Substitutions in a minibinder against a CopZ zinc binding domain-containing protein

The target was a CopZ zinc binding domain-containing protein from Verrucomicrobiota.

Target sequence: MNLTSCCSRAIDDRCPSCGQRGRPVSPTTVSAMLVPEVSSRLPSKPGFLFCQSPECEVVYYQPGSSDLVRLNEVRVEVFQKSTNPDRLVCYCFGHTVRAIQSEVRETGSSSILQDIKSKCSQGLDACERTNPQGSCCLGNVQRLVHQAKGGMTPSPAGGCCCRAGSE

Starting binder sequence: GSEELRRELAAVDPGYEQVYSALMALMFAIEDGNEAFYERFKPKYDEEMEELARYRPDAPEIRRRIDEILERYRRR

The two are predicted to dock like this:
Amino acid sequence: MNLTSCCSRAIDDRCPSCGQRGRPVSPTTVSAMLVPEVSSRLPSKPGFLFCQSPECEVVYYQPGSSDLVRLNEVRVEVFQKSTNPDRLVCYCFGHTVRAIQSEVRETGSSSILQDIKSKCSQGLDACERTNPQGSCCLGNVQRLVHQAKGGMTPSPAGGCCCRAGSE
Amino acid sequence: GSEELRRELAAVDPGYEQVYSALMALMFAIEDGNEAFYERFKPKYDEEMEELARYRPDAPEIRRRIDEILERYRRR
Repeated sequence: MNLTSCCSRAIDDRCPSCGQRGRPVSPTTVSAMLVPEVSSRLPSKPGFLFCQSPECEVVYYQPGSSDLVRLNEVRVEVFQKSTNPDRLVCYCFGHTVRAIQSEVRETGSSSILQDIKSKCSQGLDACERTNPQGSCCLGNVQRLVHQAKGGMTPSPAGGCCCRAGSE
Repeated sequence: GSEELRRELAAVDPGYEQVYSALMALMFAIEDGNEAFYERFKPKYDEEMEELARYRPDAPEIRRRIDEILERYRRR
């Protein structure tokens, strides 16, 4: 098999549908996420990657295989693939996008982020079996908090970058 | 500080926040000075980097660079 070279090509970890780099995910996660009829068709083996692209219907894939898992074959709503504000961002502890956004809007901070950190330090997380990405949600939560604080792309004002003065 | 740590990690791989989930936990542990949290997630980070190496020949070098950064900031 000569699909890969010593140069790391996109084929090794790229989604066959959208071309974006996926991230490794354990067979434990894939098995936990599949609807029953799909899990009976796919071998429980390593080699799956998780596609994070928001517009892509593919959730899991294996390089060099035609075995794909699509959104309708996953038993939970996938945080990266949905715009529903009531979707989970923290699957282990049940925190939604709306809950985090509302708290940041109302208070300027996120007690939910601190609660997640505390519970993870106590060993209460089970991300491998609960989160479609198979791993810690803290990065997703942090991005959501940052975005809720107004971390949006600046308006294209059309002016130069020259700063006017003091702040 | 924490902005410097994040900047150095992004210099290794600009997409690190989306690829290395346990690394995010280690980063938070360093920023918060929480050694127990770091020790809990270090094995998960090691497993993630080992799994990545199955798909990416450059993963051992990426891991070496990240490990050096983490050690420097953990000791501060």

All structures and changes in binding were computed predictions, and none was measured at the bench.

Introducing Arg40 to Asn and Glu51 to Gln into the starting binder, the first template, was predicted to lower binding. Asn40 kept a hydrogen bond to the target's Cys120 backbone, but left Gly123 and traded a salt bridge with Asp125 for a hydrogen bond. Gln51 still rested on target Pro24, making position 40 the likelier cause.

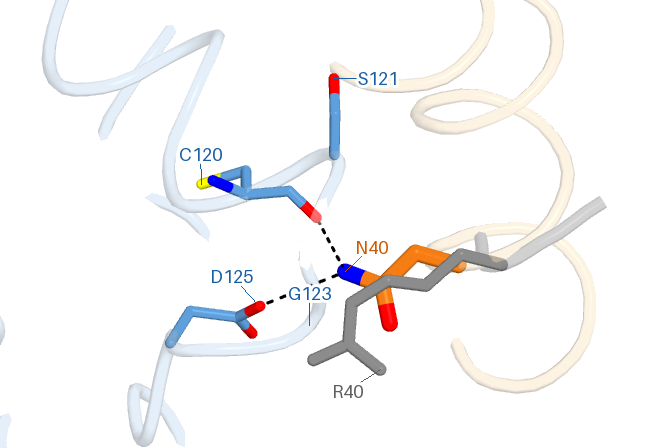
Arg40 to Asn, with the old side chain gray, the new one orange, and target Cys120, Ser121, Gly123 and Asp125 blue. The close-ups each come from a single predicted structure, whose polar contacts are dashed; the discussion ignores those that don't recur across predictions.

When Tyr20 to Ile and Arg56 to Glu were made, binding was expected to be poorer. Ile20 reached target Gly139, where tyrosine had held no stable contact, and Glu56 removed a like-charge pairing with target Arg21. Both looked helpful locally, but the binder docked differently, and these contacts did not explain the loss.

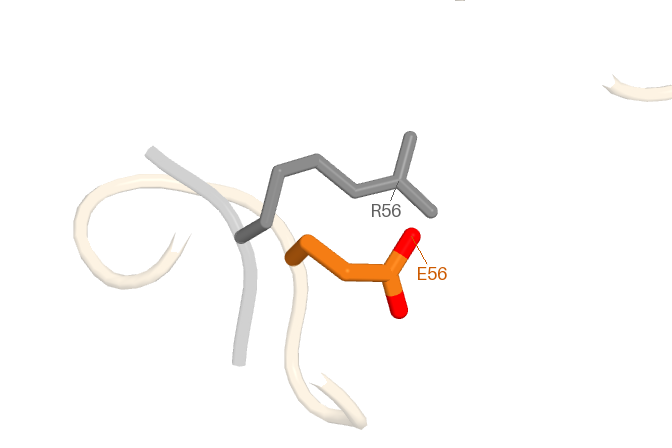
Arg56 to Glu, with the old binder overlaid on the new pose and no target residue near enough to draw.

Arg40 to Met, alone in the binder's third helix, greatly weakened predicted binding. The candidate could not be placed reliably on the target. Methionine is long but uncharged, suggesting that arginine's salt bridge to target Asp125 and hydrogen bond to the Cys120 backbone helped anchor the binder.

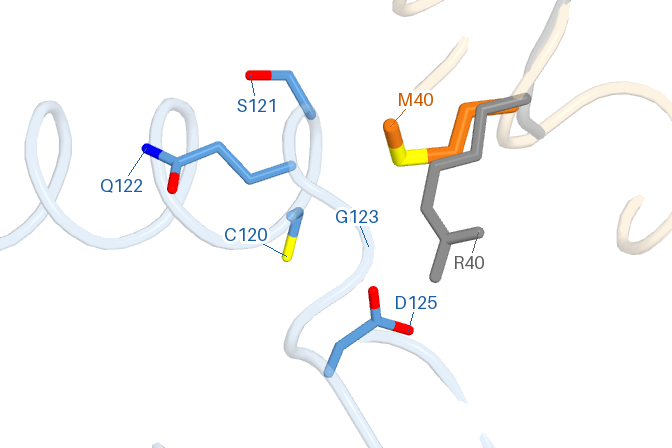
Arg40 to Met, overlaid on the template's pose, near target Cys120, Gly123 and Asp125.

Introducing Arg6 to Leu, Tyr20 to Leu, Ala25 to Glu and Glu48 to Ile lowered modelled binding. Glu25 hydrogen-bonded to the backbone of target Cys136, a residue alanine had only grazed. However, the binder shifted, losing hydrogen bonds from its Gln18 and Ser21 to target Gln52 and Ser135, respectively. The larger residue at 25 may have displaced it, though no substitution was isolated.

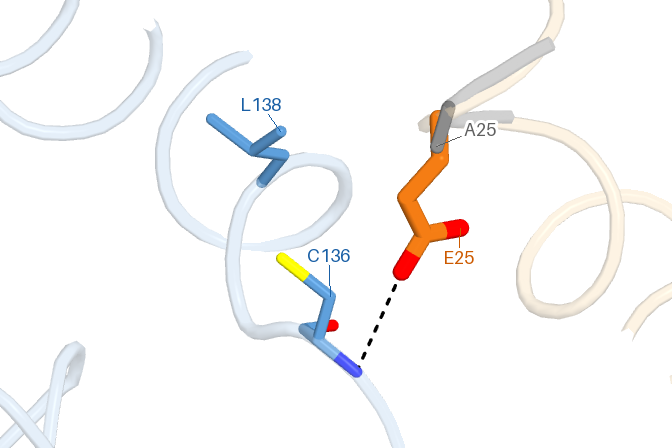
Ala25 to Glu beside target Cys136 and Leu138.

With Ala25 to Gly, Phe37 to Asn, Arg40 to Ala and Asp58 to Glu, predicted binding was poorer. Asn37 hydrogen-bonded to target Ser121 but lacked phenylalanine's packing against Cys120 and Leu138, and Ala40 could not pair with target Asp125. A new salt bridge from Glu58 to target Arg21 apparently did not compensate.

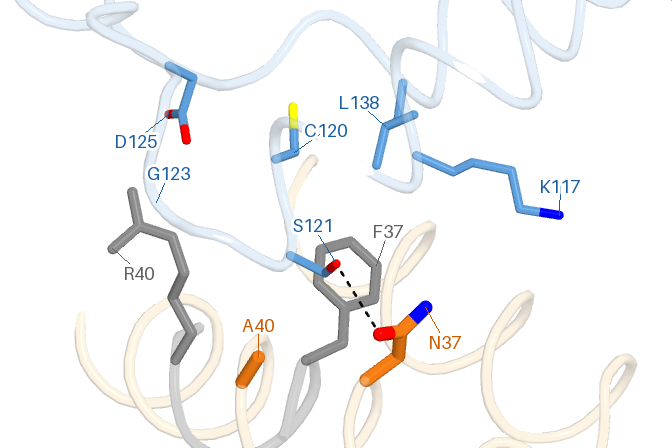
Phe37 to Asn and Arg40 to Ala near target Cys120, Ser121, Asp125 and Leu138.

Glu17 to Asn and Arg40 to Trp in the binder sharply weakened computed binding. No dependable docking arrangement emerged. Glu17 had only brushed target Arg143, so suspicion fell on the bulky, neutral ring that replaced the charged partner of target Asp125.

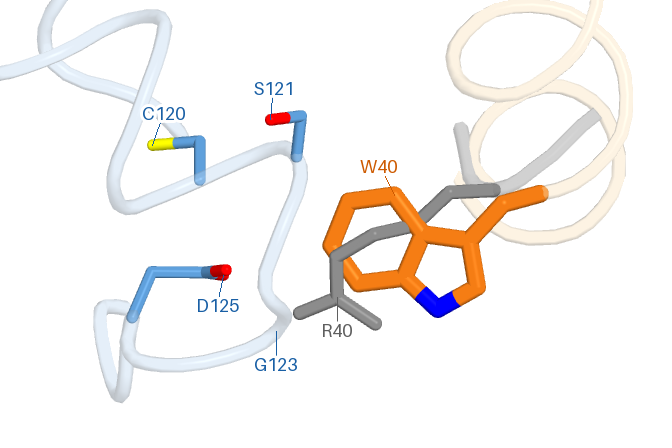
Arg40 to Trp, overlaid on the template's pose, near target Cys120, Gly123 and Asp125.

Introducing Asp32 to Gln was predicted to lower binding greatly. Asp32, on the second helix, had formed a salt bridge with target Lys117, and with a neutral amide there the binder's placement became uncertain. This single substitution suggested that the negative charge mattered.

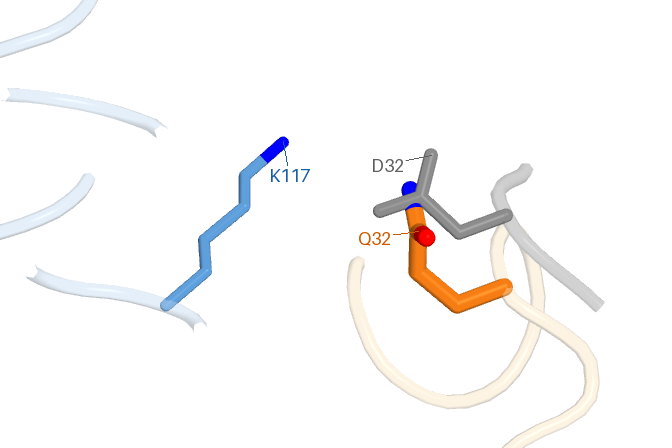
Asp32 to Gln beside target Lys117.

When Asp32 to Glu, Lys44 to Arg, Leu52 to Lys and Tyr55 to Arg were made, binding was expected to be far poorer. The model settled on no reliable complex. Glu32 kept its charge but was longer, while positive side chains replaced leucine near target Pro24 and the tyrosine lying against target Asp13, Pro24 and Leu49. Charge may have suited this partly nonpolar patch poorly, but the effects could not be separated.

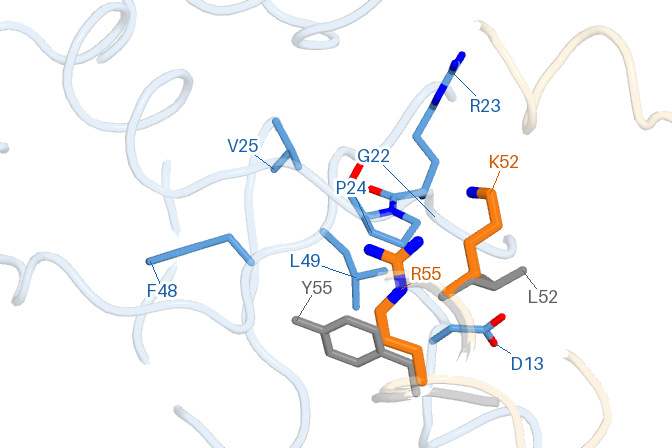
Tyr55 to Arg and Leu52 to Lys, overlaid on the template's pose, near target Asp13, Arg23, Pro24 and Leu49.

Phe41 to Gly, Leu52 to Val, Tyr55 to Ala and Arg56 to Thr, in and just beyond the third helix, greatly weakened predicted binding. The binder's position was left unresolved. Removing the rings that covered target Cys120 and the Pro24 and Leu49 patch probably cost packing, and glycine may also have loosened the helix.

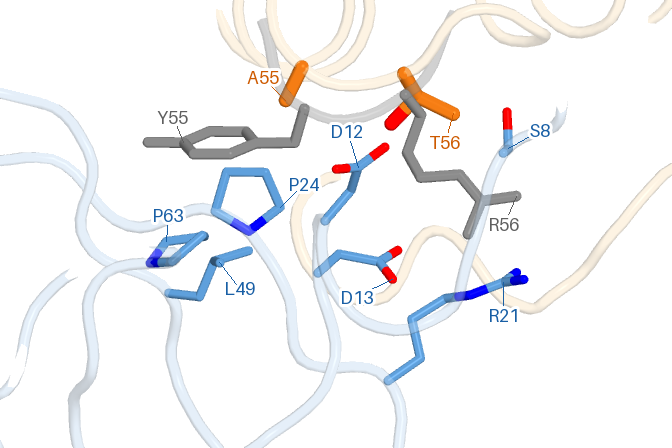
Tyr55 to Ala and Arg56 to Thr, overlaid on the template's pose, near target Asp13, Arg21, Pro24 and Leu49.

Introducing Ser21 to Asp raised predicted binding. On the binder's second helix, serine had hydrogen-bonded to target Arg23 and Ser135. Aspartate instead formed a salt bridge with Arg23 and a hydrogen bond with target Gln133. Pairing a short acid with that arginine plausibly drove the gain, and this candidate became the template.

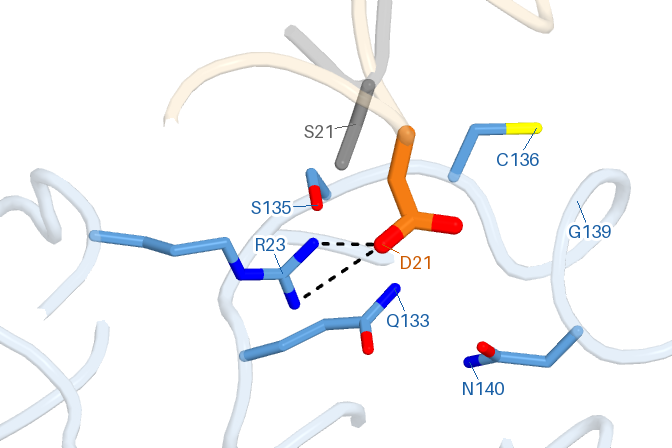
Ser21 to Asp among target Arg23, Gln133 and Ser135.

With Arg6 to Val, Glu17 to Trp, Tyr20 to Glu and Arg40 to Leu, modelled binding was poorer than the new template's. Glu20 gained salt bridges to target Arg23 and Arg143. These apparently did not offset losing the bridges from Glu17 to target Arg143 and from Arg40 to target Asp125, along with Arg6's hydrogen bond to target Gln142.

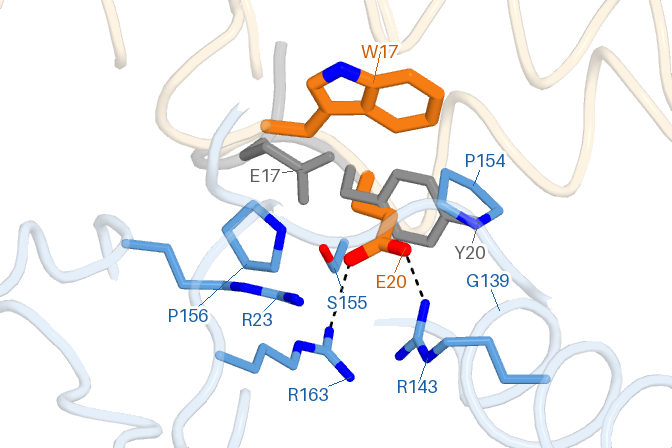
Glu17 to Trp and Tyr20 to Glu near target Arg23, Gly139 and Arg143.

Arg6 to Lys, Ala10 to Phe, Gln18 to Ser and Phe37 to Leu in the binder strengthened predicted binding. Gln18 had contacted target Asp13, Arg21 and Gly22, whereas Ser18 made a backbone hydrogen bond with target Arg23. Leu37 kept target Cys120 and added Ser121, while Lys6 and Phe10 made little or no contact. The binder shifted, bringing its Asp21 onto target Ser135 and its Phe41 onto target Cys136. Smaller residues at 18 and 37 may have allowed this, though neither was tested alone. All four substitutions were carried forward.

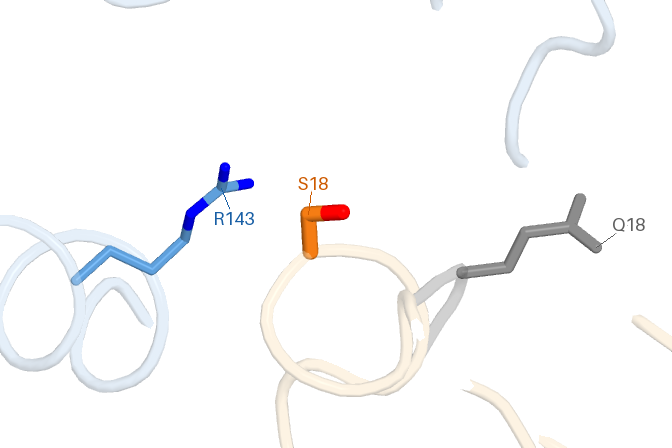
Gln18 to Ser, with the old binder overlaid on the new pose and target Arg143 drawn.

Introducing Val19 to Gln and Phe28 to Leu raised computed binding. Leu28 lost the ring's contact with target Leu113 but stayed against Lys117, Leu138 and Gln142, and position 19 still only skimmed target Arg23. Binder Ser18 and Asn34 gained hydrogen bonds to target Gln52 and Ser121, respectively, although Arg40 lost its bond to target Cys120. Leucine perhaps let the helix seat more comfortably, but the result belonged to the pair, which entered the template.

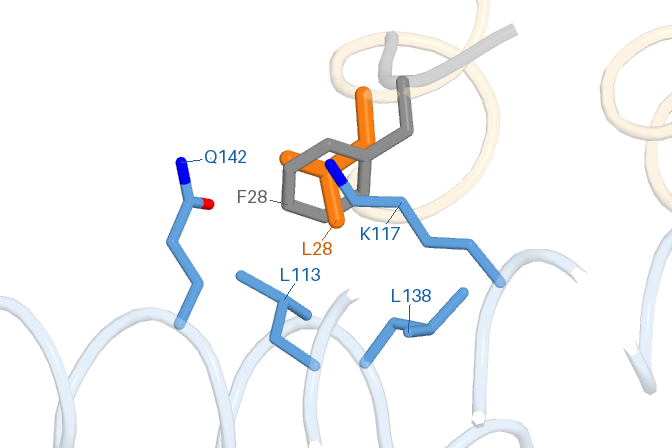
Phe28 to Leu among target Leu113, Lys117, Leu138 and Gln142.

When Asp32 to Ser and Phe41 to Gln were made, binding was expected to be poorer. Ser32 offered target Lys117 a hydrogen bond in place of a salt bridge, and Gln41 gave up the ring's packing against target Cys120 and Cys136. Binder Arg40 also lost its bridge to target Asp125, so both charge pairing and nonpolar contact probably contributed.

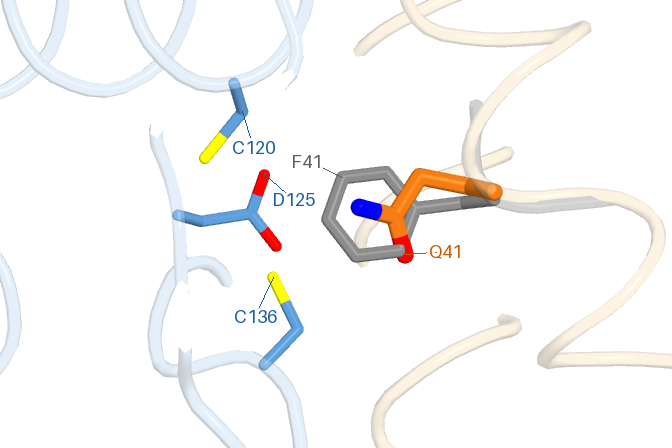
Phe41 to Gln near target Cys120, Asp125 and Cys136.

Leu28 to Gln and Tyr55 to Trp in the binder weakened modelled binding. Gln28 swapped packing against target Leu138 for hydrogen bonds to its backbone and to target Gln142. Trp55 reached target Gly47 and Pro63 but left Asp13. The cost of burying a polar amide may have outweighed the new contacts, though either substitution could have been responsible.

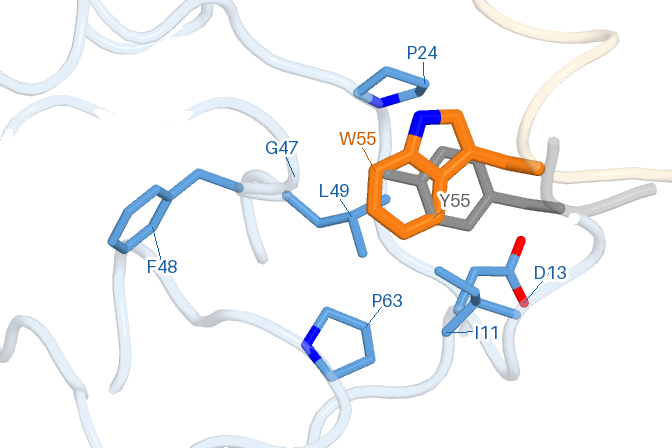
Tyr55 to Trp among target Ile11, Asp13, Pro24, Gly47, Leu49 and Pro63.

Introducing Ser18 to Asn and Leu37 to Trp was predicted to lower binding sharply. Asn18 kept the backbone hydrogen bonds to target Arg23 and Gln52. Trp37 stayed against target Lys117 but exchanged Cys120 for Leu138, and binder Asn34 lost its bond to target Ser121. Crowding at 37 was plausible, but these modest changes did not explain so large a drop.

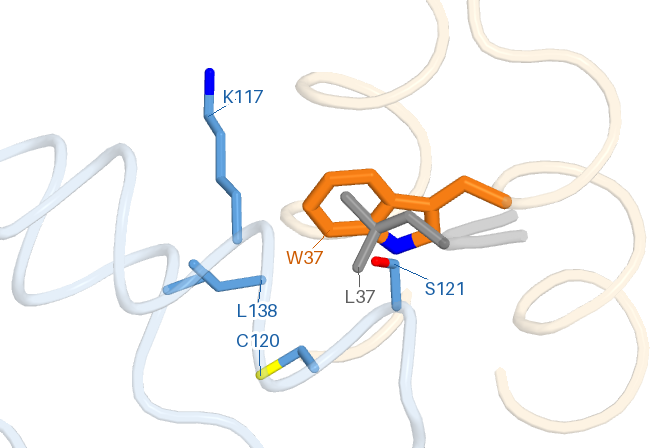
Leu37 to Trp among target Lys117, Cys120, Ser121 and Leu138.

With Arg40 to Glu and Glu51 to Lys, predicted binding was poorer. Glu40 still touched target Gly123 but put a negative charge beside Asp125, probably turning attraction into repulsion. Lys51 lay against target Pro24, as glutamate had.

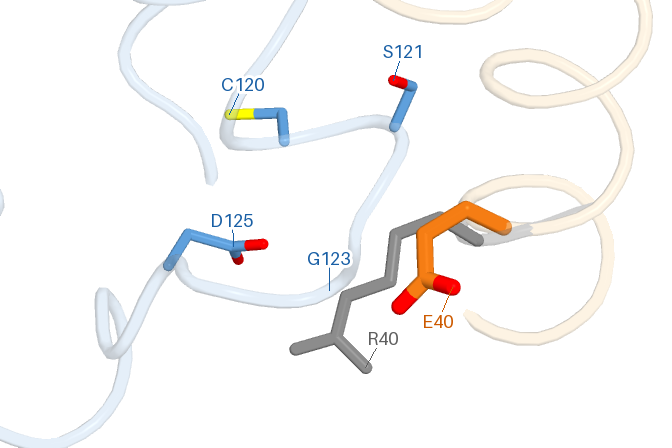
Arg40 to Glu near target Cys120, Gly123 and Asp125.

The best design overall carried Arg6 to Lys, Ala10 to Phe, Gln18 to Ser, Val19 to Gln, Ser21 to Asp, Phe28 to Leu and Phe37 to Leu. It had a confidently modelled interface and was predicted to bind far better than the starting binder.

Final binder sequence: GSEELKRELFAVDPGYESQYDALMALMLAIEDGNEALYERFKPKYDEEMEELARYRPDAPEIRRRIDEILERYRRR

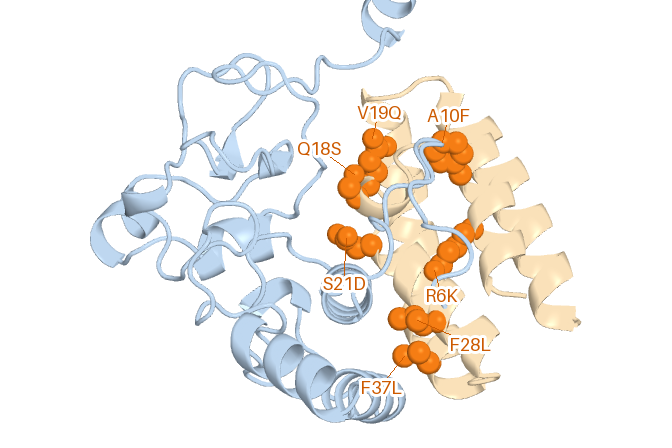
The whole final complex, with the target pale blue, the binder pale orange and side chains that differ from the start as orange spheres.

Against this target, the predictions favored complementary charges: binder Asp21 facing target Arg23, Asp32 facing target Lys117, and Arg40 facing target Asp125. Each was supported by a single substitution, and every candidate that replaced Arg40 or Asp32 fared worse.

The evidence on packing came from combined substitutions and was less certain. It favored binder Leu28 against target Lys117, Leu138 and Gln142, Leu37 and Phe41 around target Cys120, and Tyr55 over target Ile11, Asp13, Pro24 and Leu49. A small serine at binder position 18 suited the loop's backbone hydrogen bonds to target Arg23 and Gln52.

The predictions argued against neutralizing or reversing the paired charges, even in exchange for new hydrogen bonds. More tentatively, they disfavored polar residues at binder positions 28, 37 and 41, removal of the rings at 41 and 55, and the added bulk of tryptophan at 37 or 55.